# Reshaping a nanobody's CDR3 against a CoA-binding domain

The starting design is a nanobody (VHH) that sits against its target, a CoA-binding domain-containing protein from the TACK group, mainly through its CDR3 loop.

Target: MVEVGKVAEDLRPFFEPSSIAVVGASRHVNKAGHVIFKNLAENKRKGLLRAELYPVNPKAKSILGFDCYPSLRRVPGPVELVVIVVPARLVPEIMRDAARKEARAIIIISPGFSEVGNHELEAAVVRIGRDAGMRILGPNCVGVFDP

Starting nanobody, numbered sequentially: QVQLVESGGGLVQAGDSLRLSCAASGRTSSIYAMAWFRQAPGKEREFVAAINRSGDSTYYADSVRGRFTISKDNAKNTVNLRMNSLKSEDTAIYYCAAGEIDEPYLYERLYFYAYWGQGTQVTVSS

The predicted pose of the binder on its target:
């Protein structure tokens, strides 16, 4: 049982994060990582997003005017919200890096969560999130909050 | 590039109804969701309602569920928000937003929307 005030505070990093890393951000316009990062970057320029914003992609030095980091572990400082858009097989590794960065919230937009029946991956992701106290939001019940 | 223009705001009494419209123009083929957000003085912009591309799935903030109805006219690229049983707490600037990401669990997160209108003021007096 979760008190209303505790649930609201636990969910705050999804709505009002202090810092966001986008793992799988991309320059390629037809990739989800591009659309996600572009929207965040533009909303930051408009003043609707005040969070520090970090694109993560080992294949790029910069994305849309932001310095790009080769891994989540290389991002300076804490990262409160991690948005994951890499292939599903890589998500558990990114989750473990997020735990090391003391992330509180994870949004998963990876392609593997649009597919039916990847139970072993789902179990691994849920376990990592539970063990590190990270809340998860994503398609197909991956975003179920740990009671 | 997509342009969004809101209309229909105004001053009303508590308990009244009001209908907002948002007209979209430009390259609208990339839009998968449209939404209304609102911002009261001194507060952060907050989610009100969203509708998917086909118009058959709708989403509402808890504070407006049962009172507000979002609907869509795809032929006119127009999204409407019918607001019933208005309260003073509904006083805000209402913004239309359009998103290129077809992930319903993101429809409430303002920072994932690509396009925004200029806003229309709704004032509900006691």

CDR3 lays hydrophobic side chains across the target's helices, strands and loops, while its backbone hydrogen-bonds to the target's Asn39 and Asn43. From the nanobody framework, Arg45 and Trp116 rest on target Leu48, and Glu44 forms a salt bridge with target Arg50.

All structures and binding effects here are computational predictions, with no experimental measurements behind them. Each variant changes one nanobody residue in the best design so far and is compared with that design.

## E108P

Q: CDR3's Glu108 only grazes the target's Phe15. Is predicted binding increased, decreased or unchanged by E108P?

A: Greatly decreased, and no reliable pose emerges. So little contact is at stake that the likelier cause is proline restricting the loop's backbone.

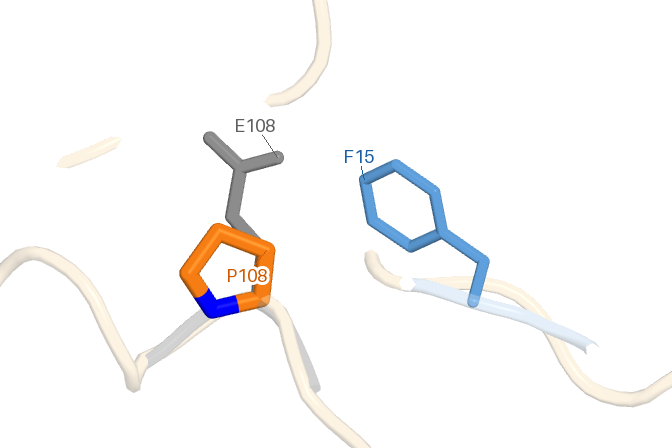
E108P overlaid on the earlier pose near target Phe15, with the old side chain gray, the new one orange and target residues blue. The close-ups each come from a single predicted structure, whose polar contacts are dashed; a bond that most other predictions lack is treated as absent in the text.

## F112Y

Q: Phe112 lies against target Ile36 and Ile107, and its backbone bonds to Asn39. What does F112Y do to modelled binding?

A: It impairs it severely, leaving no convincing placement. Tyrosine adds only a hydroxyl, which probably finds no polar partner between the isoleucines.

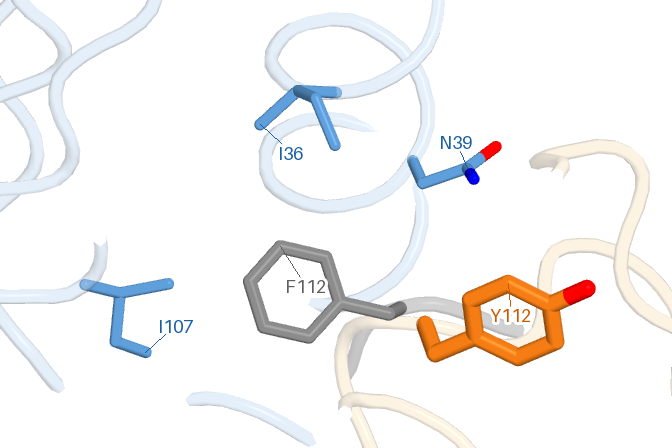
F112Y overlaid on the earlier pose, with target Ile36, Asn39 and Ile107.

## L110Q

Q: Leu110 rests on the target's Leu48. Would L110Q tighten or loosen the predicted grip?

A: Loosen it sharply, and the pose becomes uncertain. A polar amide is presumably a poor substitute in a contact between two leucines.

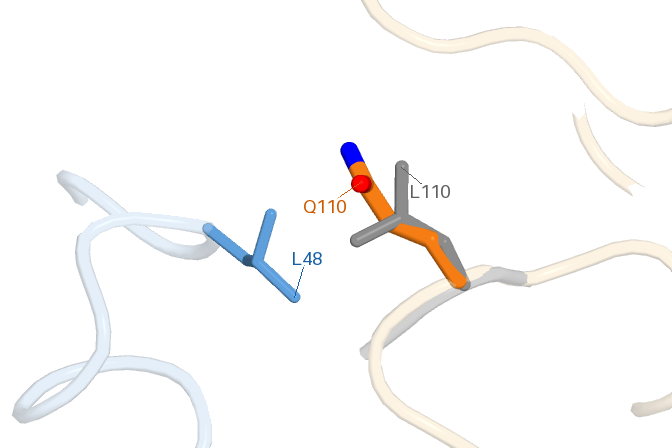
L110Q overlaid on the earlier pose, beside target Leu48.

## R109Y

Q: Arg109 leans on Phe15 in a target helix. Is the effect of R109Y on computed affinity positive, negative or null?

A: Strongly positive. The tyrosine meets target Phe14, Phe15 and Leu137, and neighboring Glu108 settles against Phe15. This greasy patch likely prefers an uncharged, largely hydrophobic side chain. R109Y is carried forward.

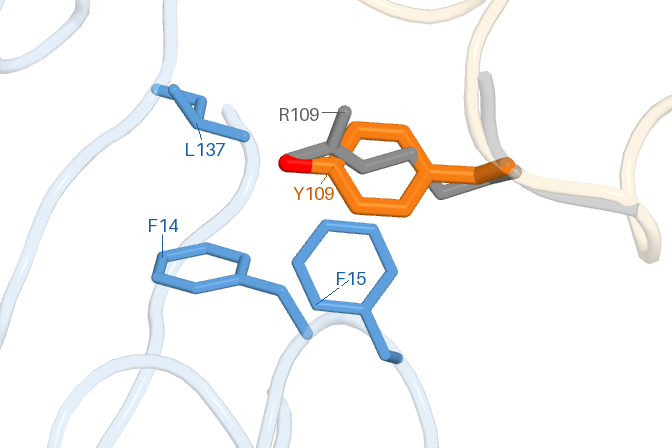
R109Y with target Phe14, Phe15 and Leu137.

## Y105P

Q: Tyr105 hydrogen-bonds to the backbone of target Ile108 and covers Leu137, Gly138 and Pro139. Does Y105P bring stronger predicted binding than the best design so far?

A: No, binding weakens greatly, with no trustworthy pose. Proline has neither the ring's reach nor a hydrogen-bond donor, and it may also distort the loop.

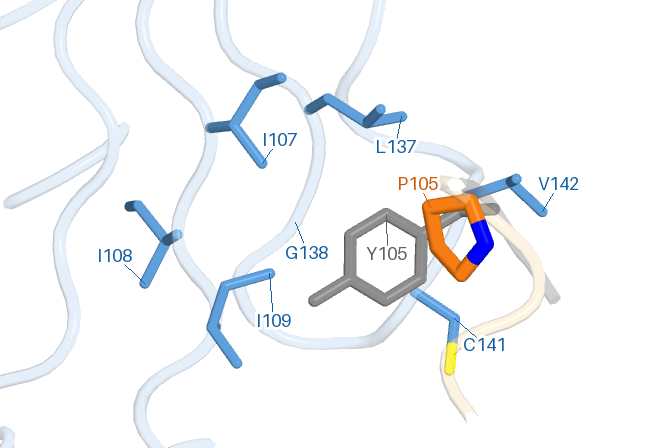
Y105P with nearby target residues, including Ile108, Leu137 and Gly138.

## E108P alongside Tyr109

Q: Glu108 now sits against the target's Phe15. In this setting, does E108P increase, decrease or preserve predicted binding?

A: It decreases it steeply, again without a dependable pose. The same result with two different neighbors suggests that the loop cannot accommodate proline here.

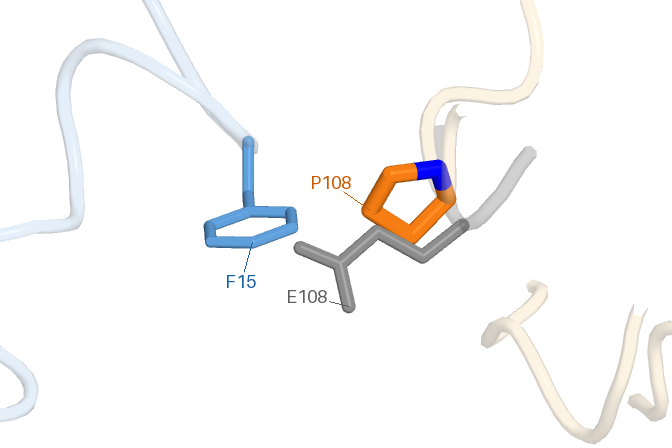
E108P beside target Phe15.

## E100L

Q: Glu100 of CDR3 pairs with target Lys38 in the starting design but has no consistent target contact now. What does E100L do to modelled binding?

A: It impairs it badly, and the nanobody cannot be placed with confidence. The contacts don't explain this. The glutamate may support the loop's shape or offer a longer-range attraction.

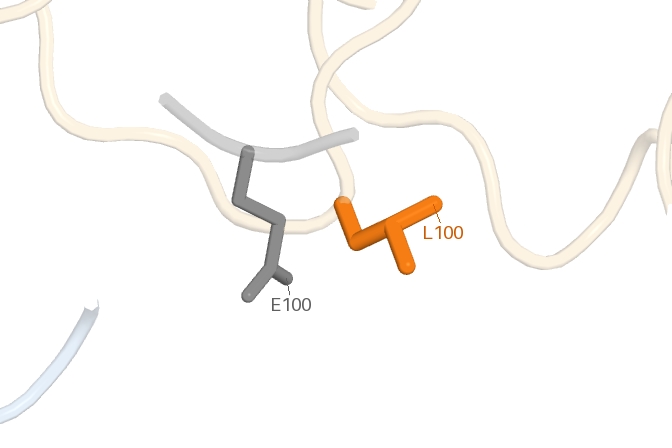
E100L, with no target residue near enough to draw.

## Y111F

Q: Tyr111 nestles against target Phe14, Leu40 and Leu49, hydrogen-bonds to Phe14's backbone, and bonds to Asn43 through its own backbone. Would Y111F tighten or loosen the predicted grip?

A: Loosen it greatly, leaving the pose unresolved. Only the hydroxyl is removed, so its bond to Phe14 appears important. A hydroxyl can pay its way in hydrophobic surroundings when it has a partner.

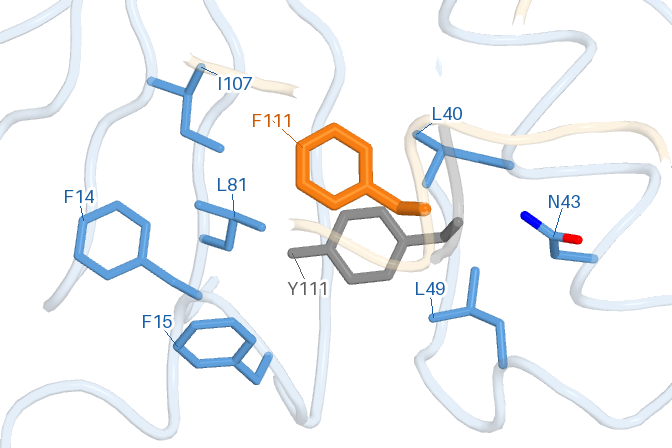
Y111F among target residues including Phe14, Leu40, Asn43 and Leu49.

## E108R

Q: E108R reverses the charge of the glutamate lying against target Phe15. Is its effect on computed affinity positive, negative or null?

A: Positive. The arginine merely brushes Phe15, so direct contacts don't account for the gain. Positive charge may suit a target with several acidic residues near its ends. E108R joins R109Y in the best design so far.

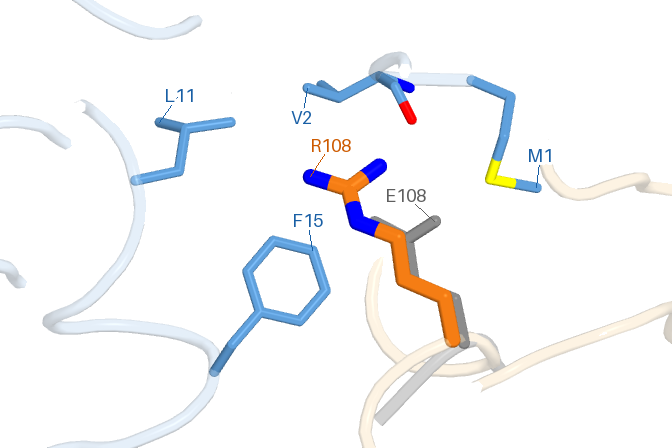
E108R with target Met1, Val2, Leu11 and Phe15.

## Y105H

Q: Tyr105 still bonds to the target's Ile108 backbone and covers Leu137 through Pro139. Does Y105H bring stronger predicted binding?

A: No, binding roughly matches the best design so far. Histidine keeps those contacts and adds a hydrogen bond to the Gly138 backbone. A flat ring that can hydrogen-bond seems to be enough. Tyrosine stays.

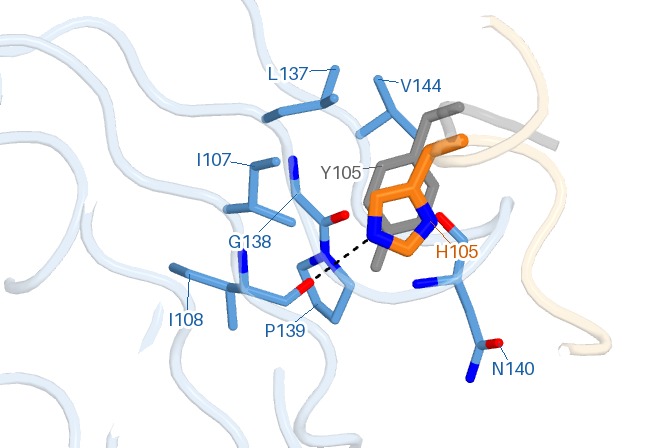
Y105H with target residues including Ile108, Leu137, Gly138 and Pro139.

## R108W

Q: Arg108 makes only glancing contact with target Phe15. Is predicted binding increased, decreased or unchanged by R108W?

A: Decreased. Tryptophan reaches target Phe15 and Leu137, but the nanobody's Leu106 loses touch with target Ile107. The bulky ring may nudge the loop aside, and the positive charge is gone too.

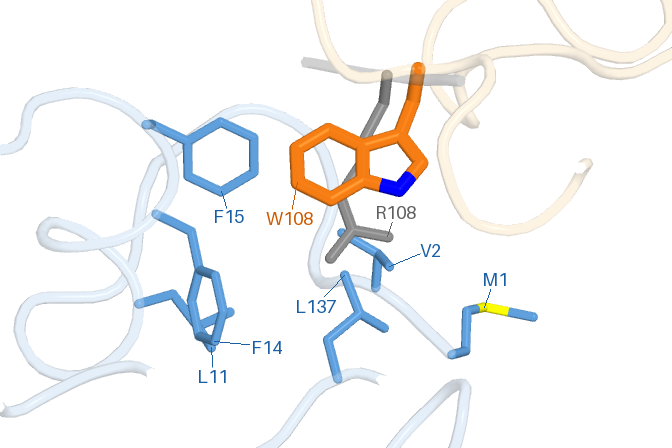
R108W with target residues including Phe14, Phe15 and Leu137.

## Y109S

Q: Tyr109 covers target Phe14, Phe15 and Leu137. What does Y109S do to modelled binding?

A: It impairs it greatly, and the pose shifts. Serine just skims the target's Ile109. Nanobody Glu100 regains its salt bridge with Lys38, but Glu44 leaves Arg50, Arg45 leaves Leu48, and Tyr105 loses its bond to Ile108. A small polar residue probably cannot anchor the loop on this patch.

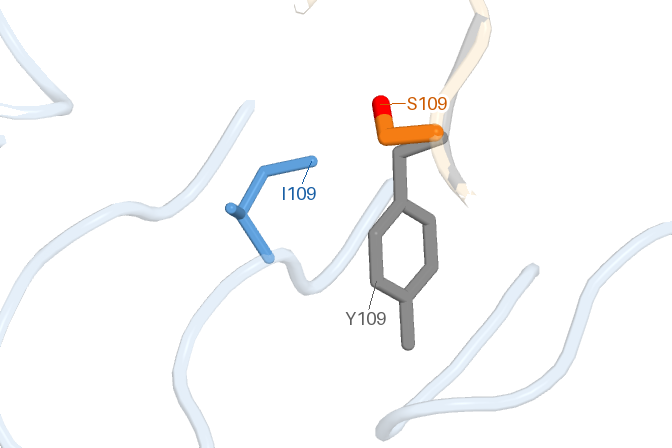
Y109S near target Ile109, with the earlier binder overlaid on the new pose.

## L110W

Q: Leu110 remains against the target's Leu48. Would L110W tighten or loosen the predicted grip?

A: Neither, likely. Tryptophan lies against target Asn43, Leu48 and Leu49 and hydrogen-bonds to Glu16 and the Phe15 backbone. Elsewhere, nanobody Glu44, Glu100 and Tyr111 pick up Glu16, Lys38 and Pro17, respectively. However, the Glu44 salt bridge with Arg50 disappears, as do the contacts of Arg45 with Leu48 and Leu106 with Ile107. Gains and losses appear to cancel, and leucine stays.

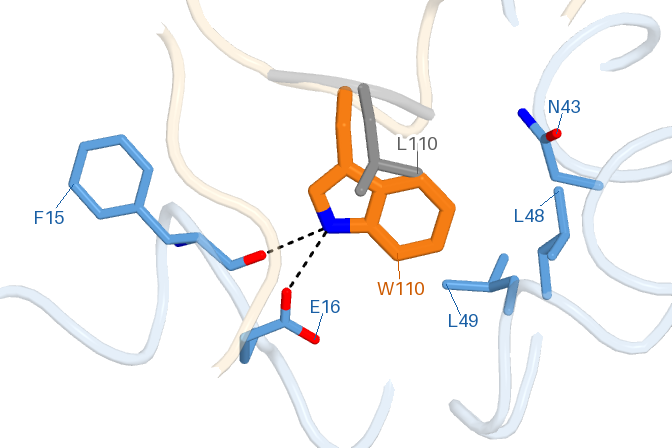
L110W with target Phe15, Glu16, Asn43, Leu48 and Leu49.

## R108A

Q: Arg108 hardly meets the target's Phe15. Is the effect of R108A on computed affinity positive, negative or null?

A: Negative. Alanine touches Phe15 just as lightly, so the contacts offer no explanation. Since both a small and a large neutral replacement fall short, arginine's charge is a plausible contributor.

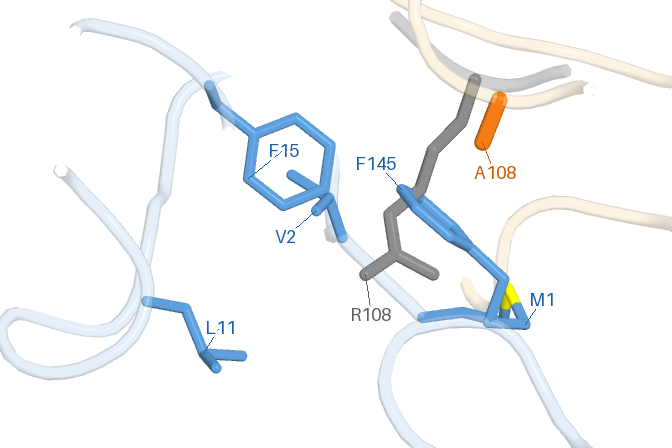
R108A with target residues including Leu11, Phe15 and Phe145.

## Y109I

Q: Tyr109 spans the target's Phe14, Phe15 and Leu137. Does Y109I bring stronger predicted binding than the best design so far?

A: Yes, stronger binding is predicted. Isoleucine keeps only Phe15, but nanobody Tyr111 gains target Pro17 and Phe112 gains Leu40. A compact hydrophobe may hold the patch while letting its neighbors seat more closely. Y109I is carried forward.

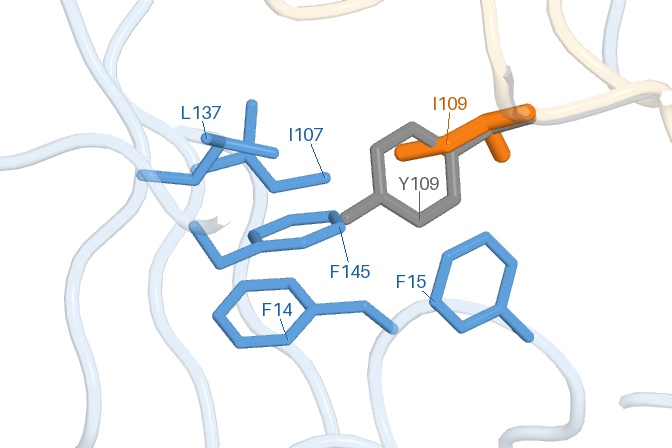
Y109I with target residues including Phe14, Phe15 and Leu137.

## Y105P alongside Arg108 and Ile109

Q: Tyr105 retains its bond to the target's Ile108 backbone and its hold on Leu137 through Pro139. Does Y105P increase, decrease or preserve predicted binding here?

A: It decreases it greatly. Proline keeps only Leu137, and a contact gained between nanobody Glu103 and target Ile109 does not compensate. Losing the ring and its hydrogen bond is the likely cost.

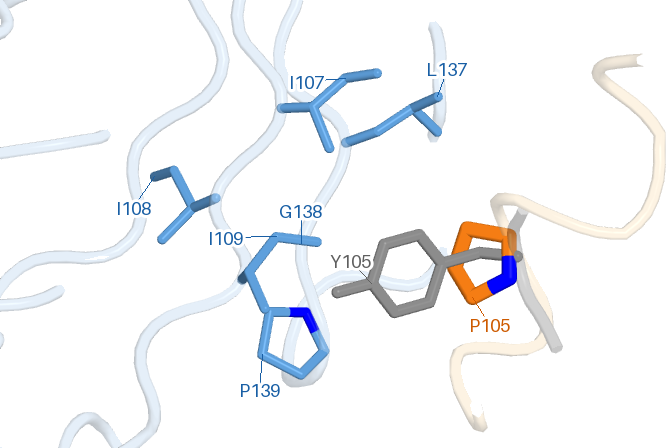
Y105P with target residues including Ile108, Leu137, Gly138 and Pro139.

## The resulting design

The best design overall carries E108R+R109I and is predicted to bind far better than the starting nanobody. In its confidently modelled interface, Arg108 rests on target Pro147 and the nanobody's Ile109 on Phe15.

Final sequence: QVQLVESGGGLVQAGDSLRLSCAASGRTSSIYAMAWFRQAPGKEREFVAAINRSGDSTYYADSVRGRFTISKDNAKNTVNLRMNSLKSEDTAIYYCAAGEIDEPYLYRILYFYAYWGQGTQVTVSS

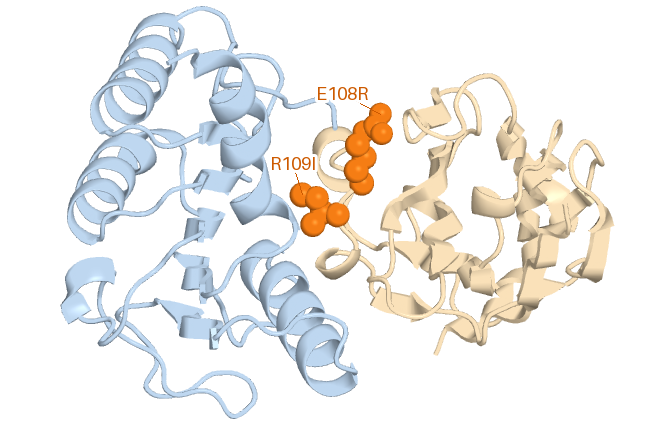
The final complex, with the target pale blue, the nanobody pale orange and the side chains that differ from the start as orange spheres.

## What this target wants from a binder

The predictions favor a CDR3 that covers the target's hydrophobic surface and places polar groups precisely. Position 105 suits a hydrogen-bonding ring, tyrosine or histidine, directed at the backbone of target Ile108. Position 111 favors tyrosine, apparently for its bond to Phe14, whereas 112 favors plain phenylalanine among target Ile36, Leu40 and Ile107.

Position 109 prefers a sizeable hydrophobe against Phe15, with isoleucine ahead of tyrosine. Position 110 accepts leucine or tryptophan against Leu48. Arginine is the best residue tried at 108, and glutamate is worth keeping at 100, although direct contacts explain neither preference. Nanobody Ile101, Leu106, Tyr113 and the framework's Glu44, Arg45 and Trp116 also contribute contacts but remain untested.

The predictions argue against proline at 105 or 108, serine at 109, glutamine at 110, leucine at 100, and exchanging the aromatics at 111 or 112 for each other. They also caution against chasing extra contacts, since a larger side chain can gain its own while its neighbors lose theirs.